Engineer: The target is the carrier domain of cyclosporin synthetase simA from Tolypocladium inflatum: APRNDTEIVLCEEYADILGTEVGITDNFFDMGGHSLMATKLAARLSRRLDTRVTVKEVFDKPVLADLAASIEQGS

The starting binder is a nanobody: QVQLVESGGGLVQAGGSLRLSCGASGTDVSTAVMGWYRQASGKQRELVASIYMSGFISYADSVKGRFTISRDNAKNTVYLQMNSLKPEDTAVYYCKAATIEGDYLVTYWGQGTQVTVSS

Predicted structure:
Amino acid sequence: APRNDTEIVLCEEYADILGTEVGITDNFFDMGGHSLMATKLAARLSRRLDTRVTVKEVFDKPVLADLAASIEQGS
Amino acid sequence: QVQLVESGGGLVQAGGSLRLSCGASGTDVSTAVMGWYRQASGKQRELVASIYMSGFISYADSVKGRFTISRDNAKNTVYLQMNSLKPEDTAVYYCKAATIEGDYLVTYWGQGTQVTVSS
Repeated sequence: APRNDTEIVLCEEYADILGTEVGITDNFFDMGGHSLMATKLAARLSRRLDTRVTVKEVFDKPVLADLAASIEQGS
Repeated sequence: QVQLVESGGGLVQAGGSLRLSCGASGTDVSTAVMGWYRQASGKQRELVASIYMSGFISYADSVKGRFTISRDNAKNTVYLQMNSLKPEDTAVYYCKAATIEGDYLVTYWGQGTQVTVSS
């Protein structure tokens, strides 16, 4: 998927899980995220984007735009 | 201003079909993630189907195989073909457009169209 699709989906899921509006440069953990939320995020992203998104990736790339770029590159 | 207008809802017997339309103005449906959501009386709004800018399509498990989302860029319209309808599909159906403007998510909703499936 193009980066814009992935960024939109991440924004929706970040906002829903964190309970607040977010921007693409926001860090999941700086916005109040914690490990249980990161697990939920990874599972929900995997379903919506039809690709494996791991909790490790959320920890490694907690800024939304960086995670989106990592997912788009897909390994 | 972005406006989304749903149409095509109505009363239909179980097993029947309806086609919902979401006409957009103020934005191109090809430059947004478009979705259909539904809300049954007394329940939370739930995602039914999405069509992404890339053309990728996702469905809720409860509608997979029965509903089809599509997009007509020339008419700036998104459709939801609903086949094999069940009473459980009764809800108000909403069209949603989601984009990134600047650094932030911007979401637009239609006013909804009622679908009622009788047994």

Where does it sit?

Analyst: Against a helix bearing target Asp5, Ile8, Cys11 and Glu12, between the loop from Val22 to Ile24 and the region around Arg48. Numbering is sequential along each chain, with no antibody scheme. All structures and binding effects here are computed, and no binder has been made or tested.

Engineer: The first round mutates the nanobody with p.Met53Ile/p.Thr99Leu. Met53 in CDR2 touches target Asn4 and Asp5, and Thr99 in CDR3 grazes Ile8. Would you expect a destabilised complex?

Analyst: No, it is likely stabilised, and this becomes the baseline. Ile53 keeps the same partners, including a backbone hydrogen bond to Asp5, and Leu99 still only grazes Ile8. The contacts don't explain the gain.

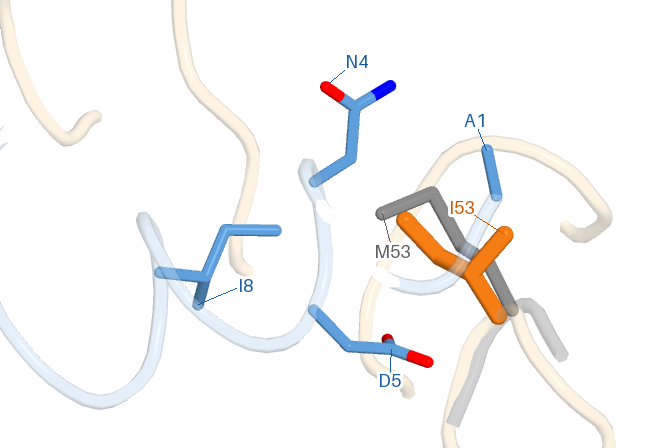
The p.Met53Ile mutation near target Asn4 and Asp5, with the old side chain gray, the new one orange and target residues blue. Each close-up shows one of several predicted models, with close polar atoms joined by dashes; the discussion ignores those that don't recur across predictions.

Engineer: Binder Phe56 skims target Arg48 and Asp50, Ile100 touches Glu7, Ile8 and Ile24, and Asp103 rests against Ile24, with a hydrogen bond between their backbones. Is p.Phe56Arg/p.Ile100Leu/p.Asp103Gly a stronger binder?

Analyst: Yes, it is predicted to be stronger, and all three mutations carry forward. Arg56 bonds to the target's Leu49 backbone, Leu100 covers Ile8 and Ile24, and Gly103 keeps the backbone bond. Binder Leu47, Tyr52 and Ala98 gain contacts, while Ile53 and Leu105 lose some. Removing a charge beside hydrophobic Ile24 may help, but the credit can't be divided.

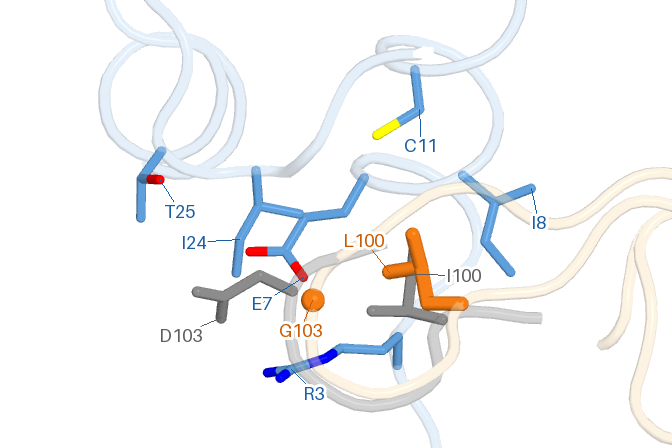
The p.Ile100Leu/p.Asp103Gly mutations beside target Ile8 and Ile24.

Engineer: What verdict would you give p.Arg56Lys/p.Leu100Tyr/p.Gly103Leu, which replaces those same residues facing target Leu49, Ile8 and Ile24?

Analyst: Very unfavourable; predicted binding drops sharply. The nanobody has no reliable placement, so contacts can't be read. Two larger side chains near Ile24 may crowd it.

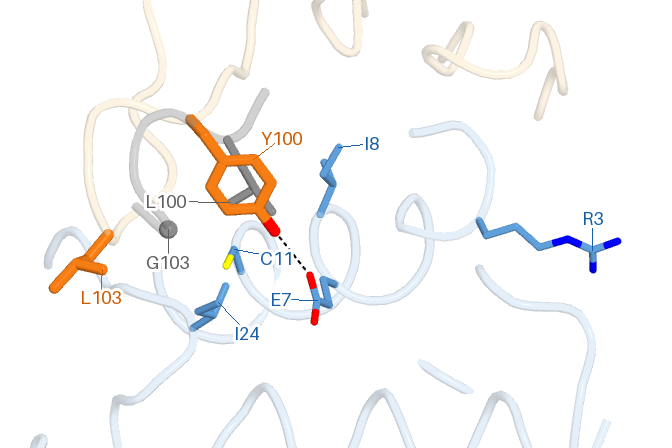
The p.Leu100Tyr/p.Gly103Leu mutations with target Ile8 and Ile24.

Engineer: Binder Leu100 covers target Ile8 and Ile24, while Leu105 lies against Cys11 and Glu12 and makes a backbone bond with Val22. What does p.Leu100Phe/p.Leu105Ile do to binding?

Analyst: It greatly weakens predicted binding, leaving no trustworthy arrangement. Both residues stay hydrophobic, so shape is the likely problem, at either position.

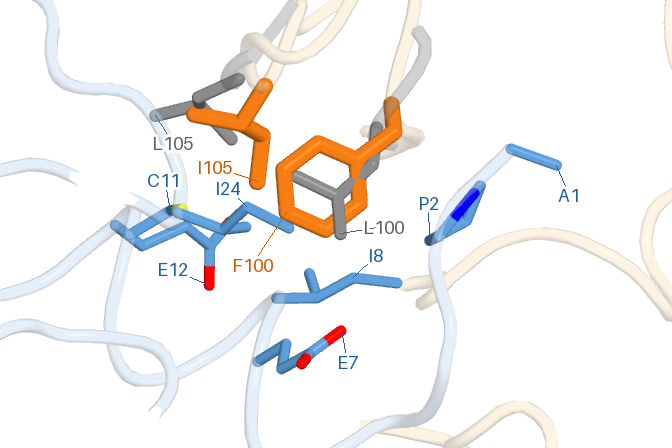
The p.Leu100Phe/p.Leu105Ile mutations near target Ile8, Cys11 and Ile24.

Engineer: Val33 in CDR1 touches target Asp5 and Ile8. Changing it along with Leu105, will p.Val33Leu/p.Leu105Ile let the binder engage more strongly?

Analyst: No, about as strongly in the prediction, so the baseline stays. Leu33 touches Ile8 alone, and Ile105 keeps Cys11 and Glu12 without the Val22 bond. Ile105 is tolerated here, which casts suspicion on Phe100 in the previous round.

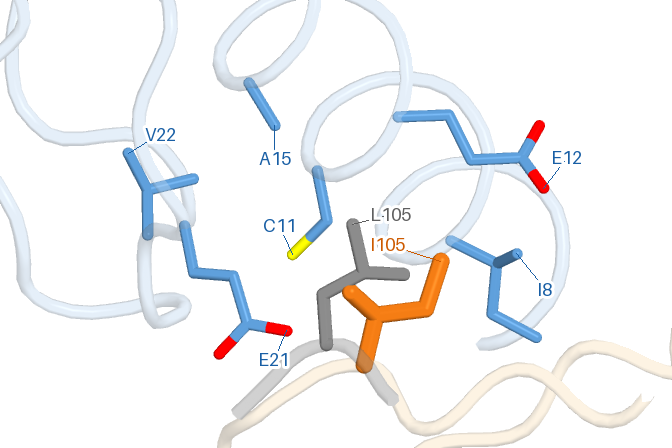
The p.Leu105Ile mutation beside target Cys11, Glu12 and Val22.

Engineer: Would you expect p.Leu105Phe alone, at that spot against target Cys11 and Glu12, to destabilise the complex?

Analyst: Yes, it is likely destabilised. Phe105 keeps both partners but loses the Val22 bond, and binder Tyr104 leaves Gly23, although binder Tyr37 gains a bond to Glu12. Ile105 also lacks the Val22 bond, so the likelier cause is the ring's bulk shifting the loop.

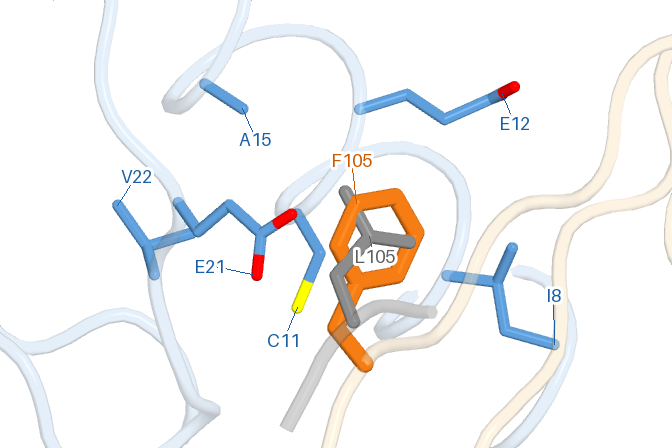
The p.Leu105Phe mutation beside target Cys11, Glu12 and Val22.

Engineer: Binder Val33 touches target Asp5 and Ile8, Ile53 holds Asp5, and Tyr104 lies over Val22 and Gly23. Is p.Val33Pro/p.Ile53Val/p.Tyr104Val stronger?

Analyst: No, it is modelled as weaker. Pro33 keeps Ile8 and Val53 keeps Asp5, but Val104 hardly reaches its partners. Binder contacts with Arg48 and Glu12 also thin out. Lost surface coverage plausibly contributes, though no mutation is isolated.

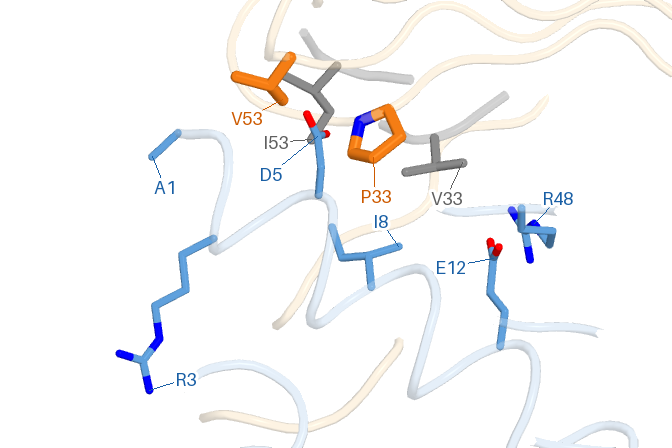
The p.Val33Pro/p.Ile53Val mutations near target Asp5 and Ile8.

Engineer: Ser58 in CDR2 only brushes target Arg47 and Arg48. What is your verdict on p.Ser58Tyr?

Analyst: Very favourable; predicted binding rises greatly, and Tyr58 joins the baseline. It now lies against both arginines. An aromatic ring suits their long stems and flat, charged tips, and probably fills space that serine leaves empty.

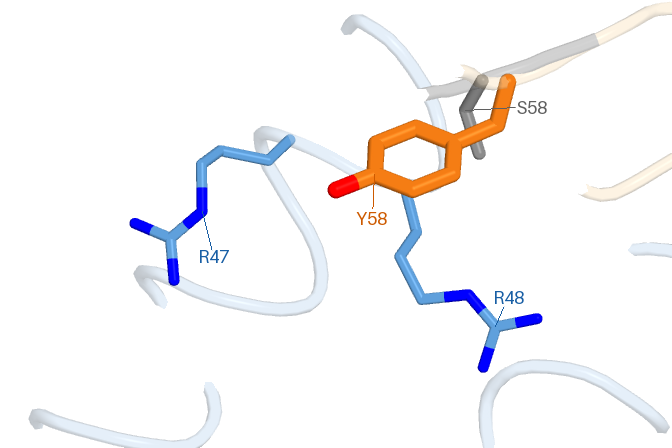
The p.Ser58Tyr mutation beside target Arg47 and Arg48.

Engineer: Binder Tyr52 touches target Asp5 and Val9 and bonds to the Arg48 backbone. Arg56 now only skims Arg48 to Asp50, and Leu105 meets Cys11 and Glu12. What does p.Tyr52Asp/p.Arg56Lys/p.Leu105Glu do?

Analyst: It severely weakens computed binding, with no dependable pose. Acids placed beside the target's Asp5 and Glu12 probably bring repulsion while sacrificing hydrophobic contact.

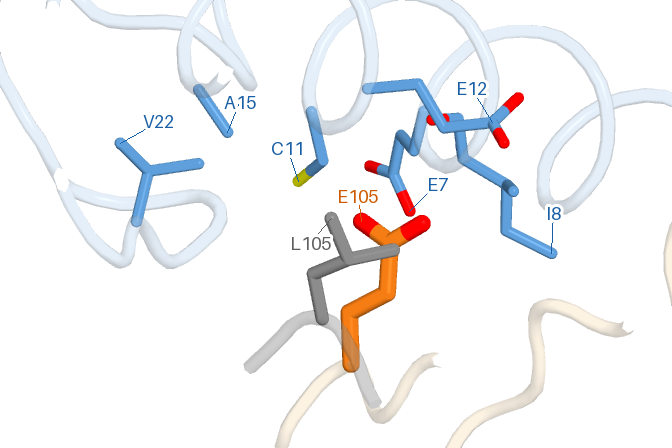
The p.Leu105Glu mutation near target Cys11 and Glu12, with the variant laid onto the earlier design's pose.

Engineer: Binder Tyr58 covers target Arg47 and Arg48, and Tyr104 covers Val22 and Gly23. Will p.Tyr58Trp/p.Tyr104Trp engage more strongly?

Analyst: No, predicted strength is similar, and the tyrosines stay. Trp58 contacts Arg48 and bonds to the Arg47 backbone, while Trp104 keeps the same partners. Both places seem to accept a larger ring without rewarding it.

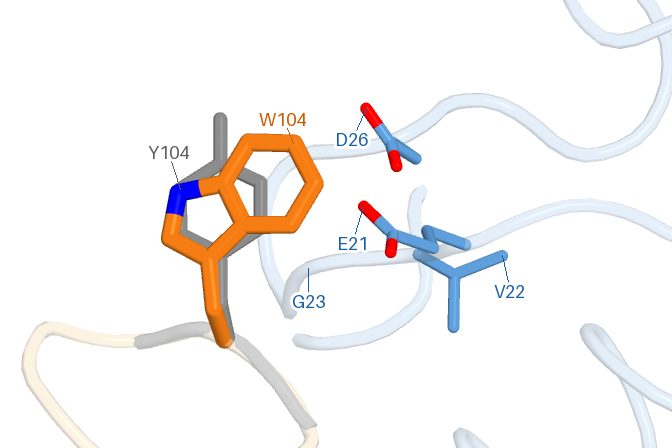
The p.Tyr104Trp mutation over target Val22 and Gly23.

Engineer: Binder Asp28 has no steady partner, Ser54 bonds to target Asp5 through side chain and backbone, and Tyr104 covers Val22 and Gly23. Would p.Asp28Ala/p.Ser54Tyr/p.Tyr104Arg destabilise the complex?

Analyst: No, stability likely stays the same, as does the baseline. Ala28 remains uninvolved. Tyr54 trades the side-chain bond for contact with Pro2, and Arg104 keeps its partners and adds a salt bridge to Asp26. Gains and losses may cancel.

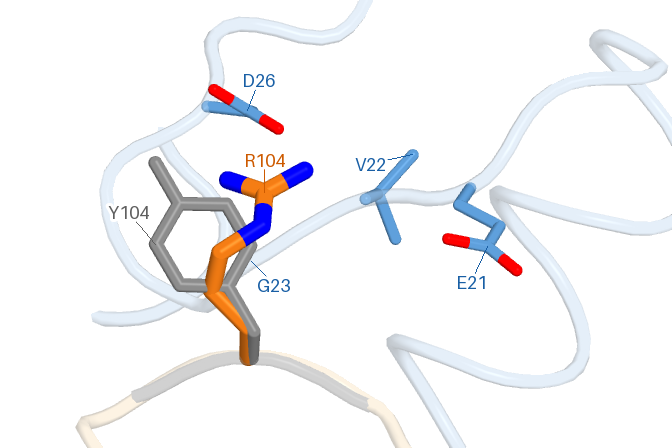
The p.Tyr104Arg mutation near target Val22, Gly23 and Asp26.

Engineer: Binder Tyr58 meets the target arginines, Leu100 meets Ile8 and Ile24, and Gly103 bonds to the Ile24 backbone. Is p.Tyr58Glu/p.Leu100Pro/p.Gly103Asn stronger?

Analyst: No, it is predicted to be far weaker, with no credible placement. Glutamate complements the arginines' charge but gives up the ring, and proline may distort CDR3. Any of the three could be responsible.

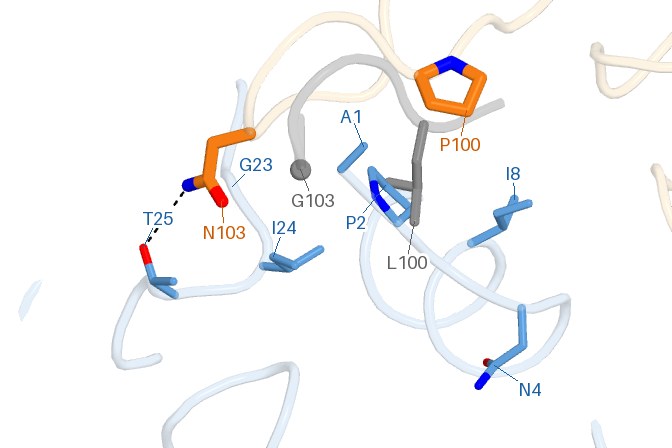
The p.Leu100Pro/p.Gly103Asn mutations near target Ile8, Gly23 and Ile24.

Engineer: Binder Val33 touches target Ile8, Arg56 skims the Leu49 region, and Ala98 touches Glu12. Your verdict on p.Val33Tyr/p.Arg56Phe/p.Ala98His?

Analyst: Strongly unfavourable; predicted binding falls and the pose becomes uncertain. The starting design accommodates Phe56, so crowding against the helix by Tyr33 or His98 seems more likely.

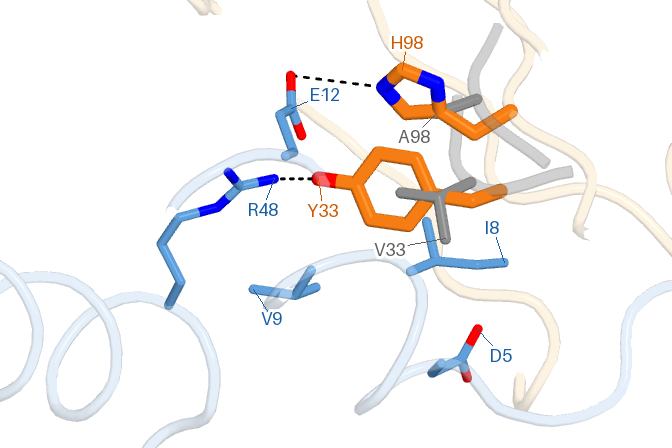
The p.Val33Tyr/p.Ala98His mutations near target Ile8 and Glu12.

Engineer: What does p.Tyr58Val/p.Leu99Met/p.Leu100Tyr do? Tyr58 covers the target arginines, Leu99 grazes Ile8, and Leu100 sits against Ile8 and Ile24.

Analyst: It weakens modelled binding drastically, and no convincing complex emerges. Valine removes the useful ring at 58, while tyrosine may again be too large at 100.

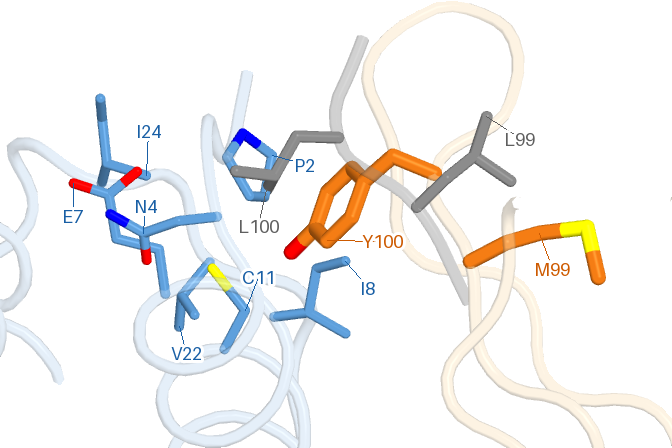
The p.Leu99Met/p.Leu100Tyr mutations near target Ile8 and Ile24.

Engineer: With binder Ser54 bonded to target Asp5 and Leu100 against Ile8 and Ile24, will p.Ser54Tyr/p.Leu100Phe engage more strongly?

Analyst: No, far less strongly by prediction. Tyr54 reaches Ala1 and Pro2, Phe100 spreads across Glu7, Ile8, Cys11 and Ile24, and binder Asp61 pairs with Arg47. However, Ser54's side-chain bond and Leu105's bond to Val22 are gone. Tyr54 is tolerated in an earlier combination, so Phe100 is the main suspect, perhaps wedging CDR3 out of position despite its wider contact.

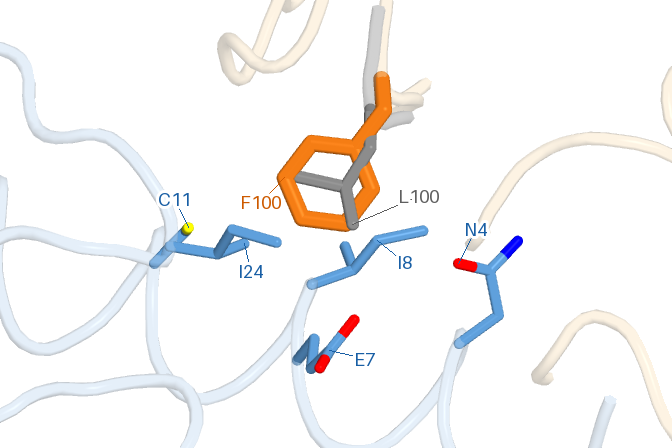
The p.Leu100Phe mutation among target Glu7, Ile8, Cys11 and Ile24.

Engineer: Binder Arg56 only skims target Arg48 to Asp50, and Leu99 grazes Ile8. Would you expect p.Arg56Asp/p.Leu99Val to destabilise the complex?

Analyst: No, stability is likely unchanged, and neither mutation is kept. Asp56 just brushes Ala1, and Val99 still grazes Ile8. Tolerance of a charge reversal suggests that position 56 contributes little in this baseline.

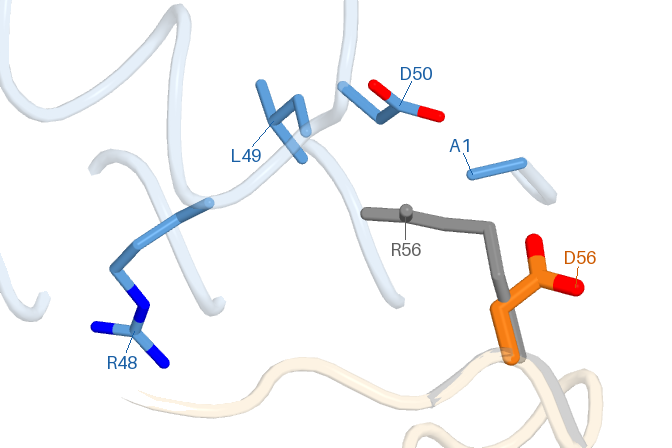
The p.Arg56Asp mutation with target Ala1, Arg48, Leu49 and Asp50.

Engineer: Binder Ala98 touches target Glu12. Is p.Ala98Ser stronger?

Analyst: No, it is expected to bind about as well, so alanine stays. Ser98 keeps the contact and adds a hydrogen bond to Glu12, which may only repay the cost of displacing water from both groups.

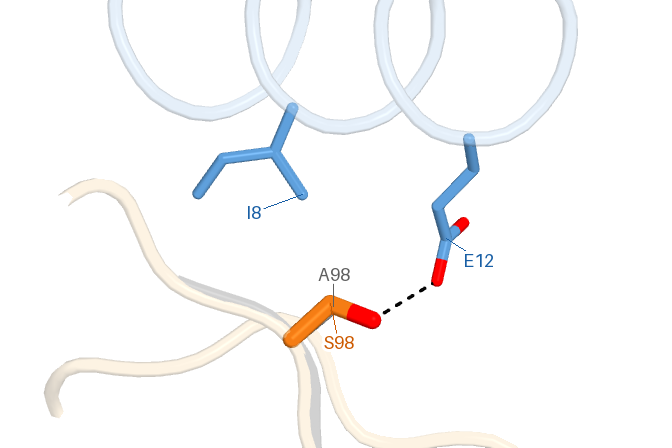
The p.Ala98Ser mutation near target Ile8 and Glu12.

Engineer: Which design is best overall?

Analyst: The one carrying p.Met53Ile/p.Phe56Arg/p.Ser58Tyr/p.Thr99Leu/p.Ile100Leu/p.Asp103Gly. It has a confidently modelled interface and is predicted to bind far better than the start: QVQLVESGGGLVQAGGSLRLSCGASGTDVSTAVMGWYRQASGKQRELVASIYISGRIYYADSVKGRFTISRDNAKNTVYLQMNSLKPEDTAVYYCKAALLEGGYLVTYWGQGTQVTVSS

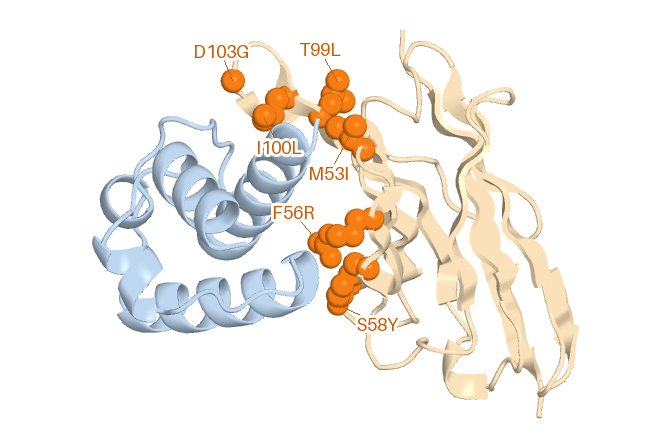
The whole final complex, with the target pale blue, the binder pale orange and side chains that differ from the start as orange spheres.

Engineer: So what does this target want from a binder?

Analyst: The predictions favour an aromatic residue at binder position 58 against target Arg47 and Arg48, the clearest single gain. They favour aliphatic side chains at 100, against Ile8 and Ile24, and at 105, against Cys11 and Glu12. Position 104 seems to need enough reach to cover Val22 and Gly23, which tyrosine, tryptophan and arginine all provide.

Around these, the best design keeps Tyr52 against target Asp5 and Val9, backbone bonds from Ile53 and Ser54 to Asp5 and from Gly103 to Ile24, and a salt bridge from Lys96 to Glu12. Modest side chains appear to suit 33 and 98, while 56 and 99 look permissive.

The predictions disfavour phenylalanine at 105. From combined mutations, and so less certainly, they also argue against rings at 100, bulky rings at 33 or 98, and acids at 52 or 105 facing the target's acidic helix.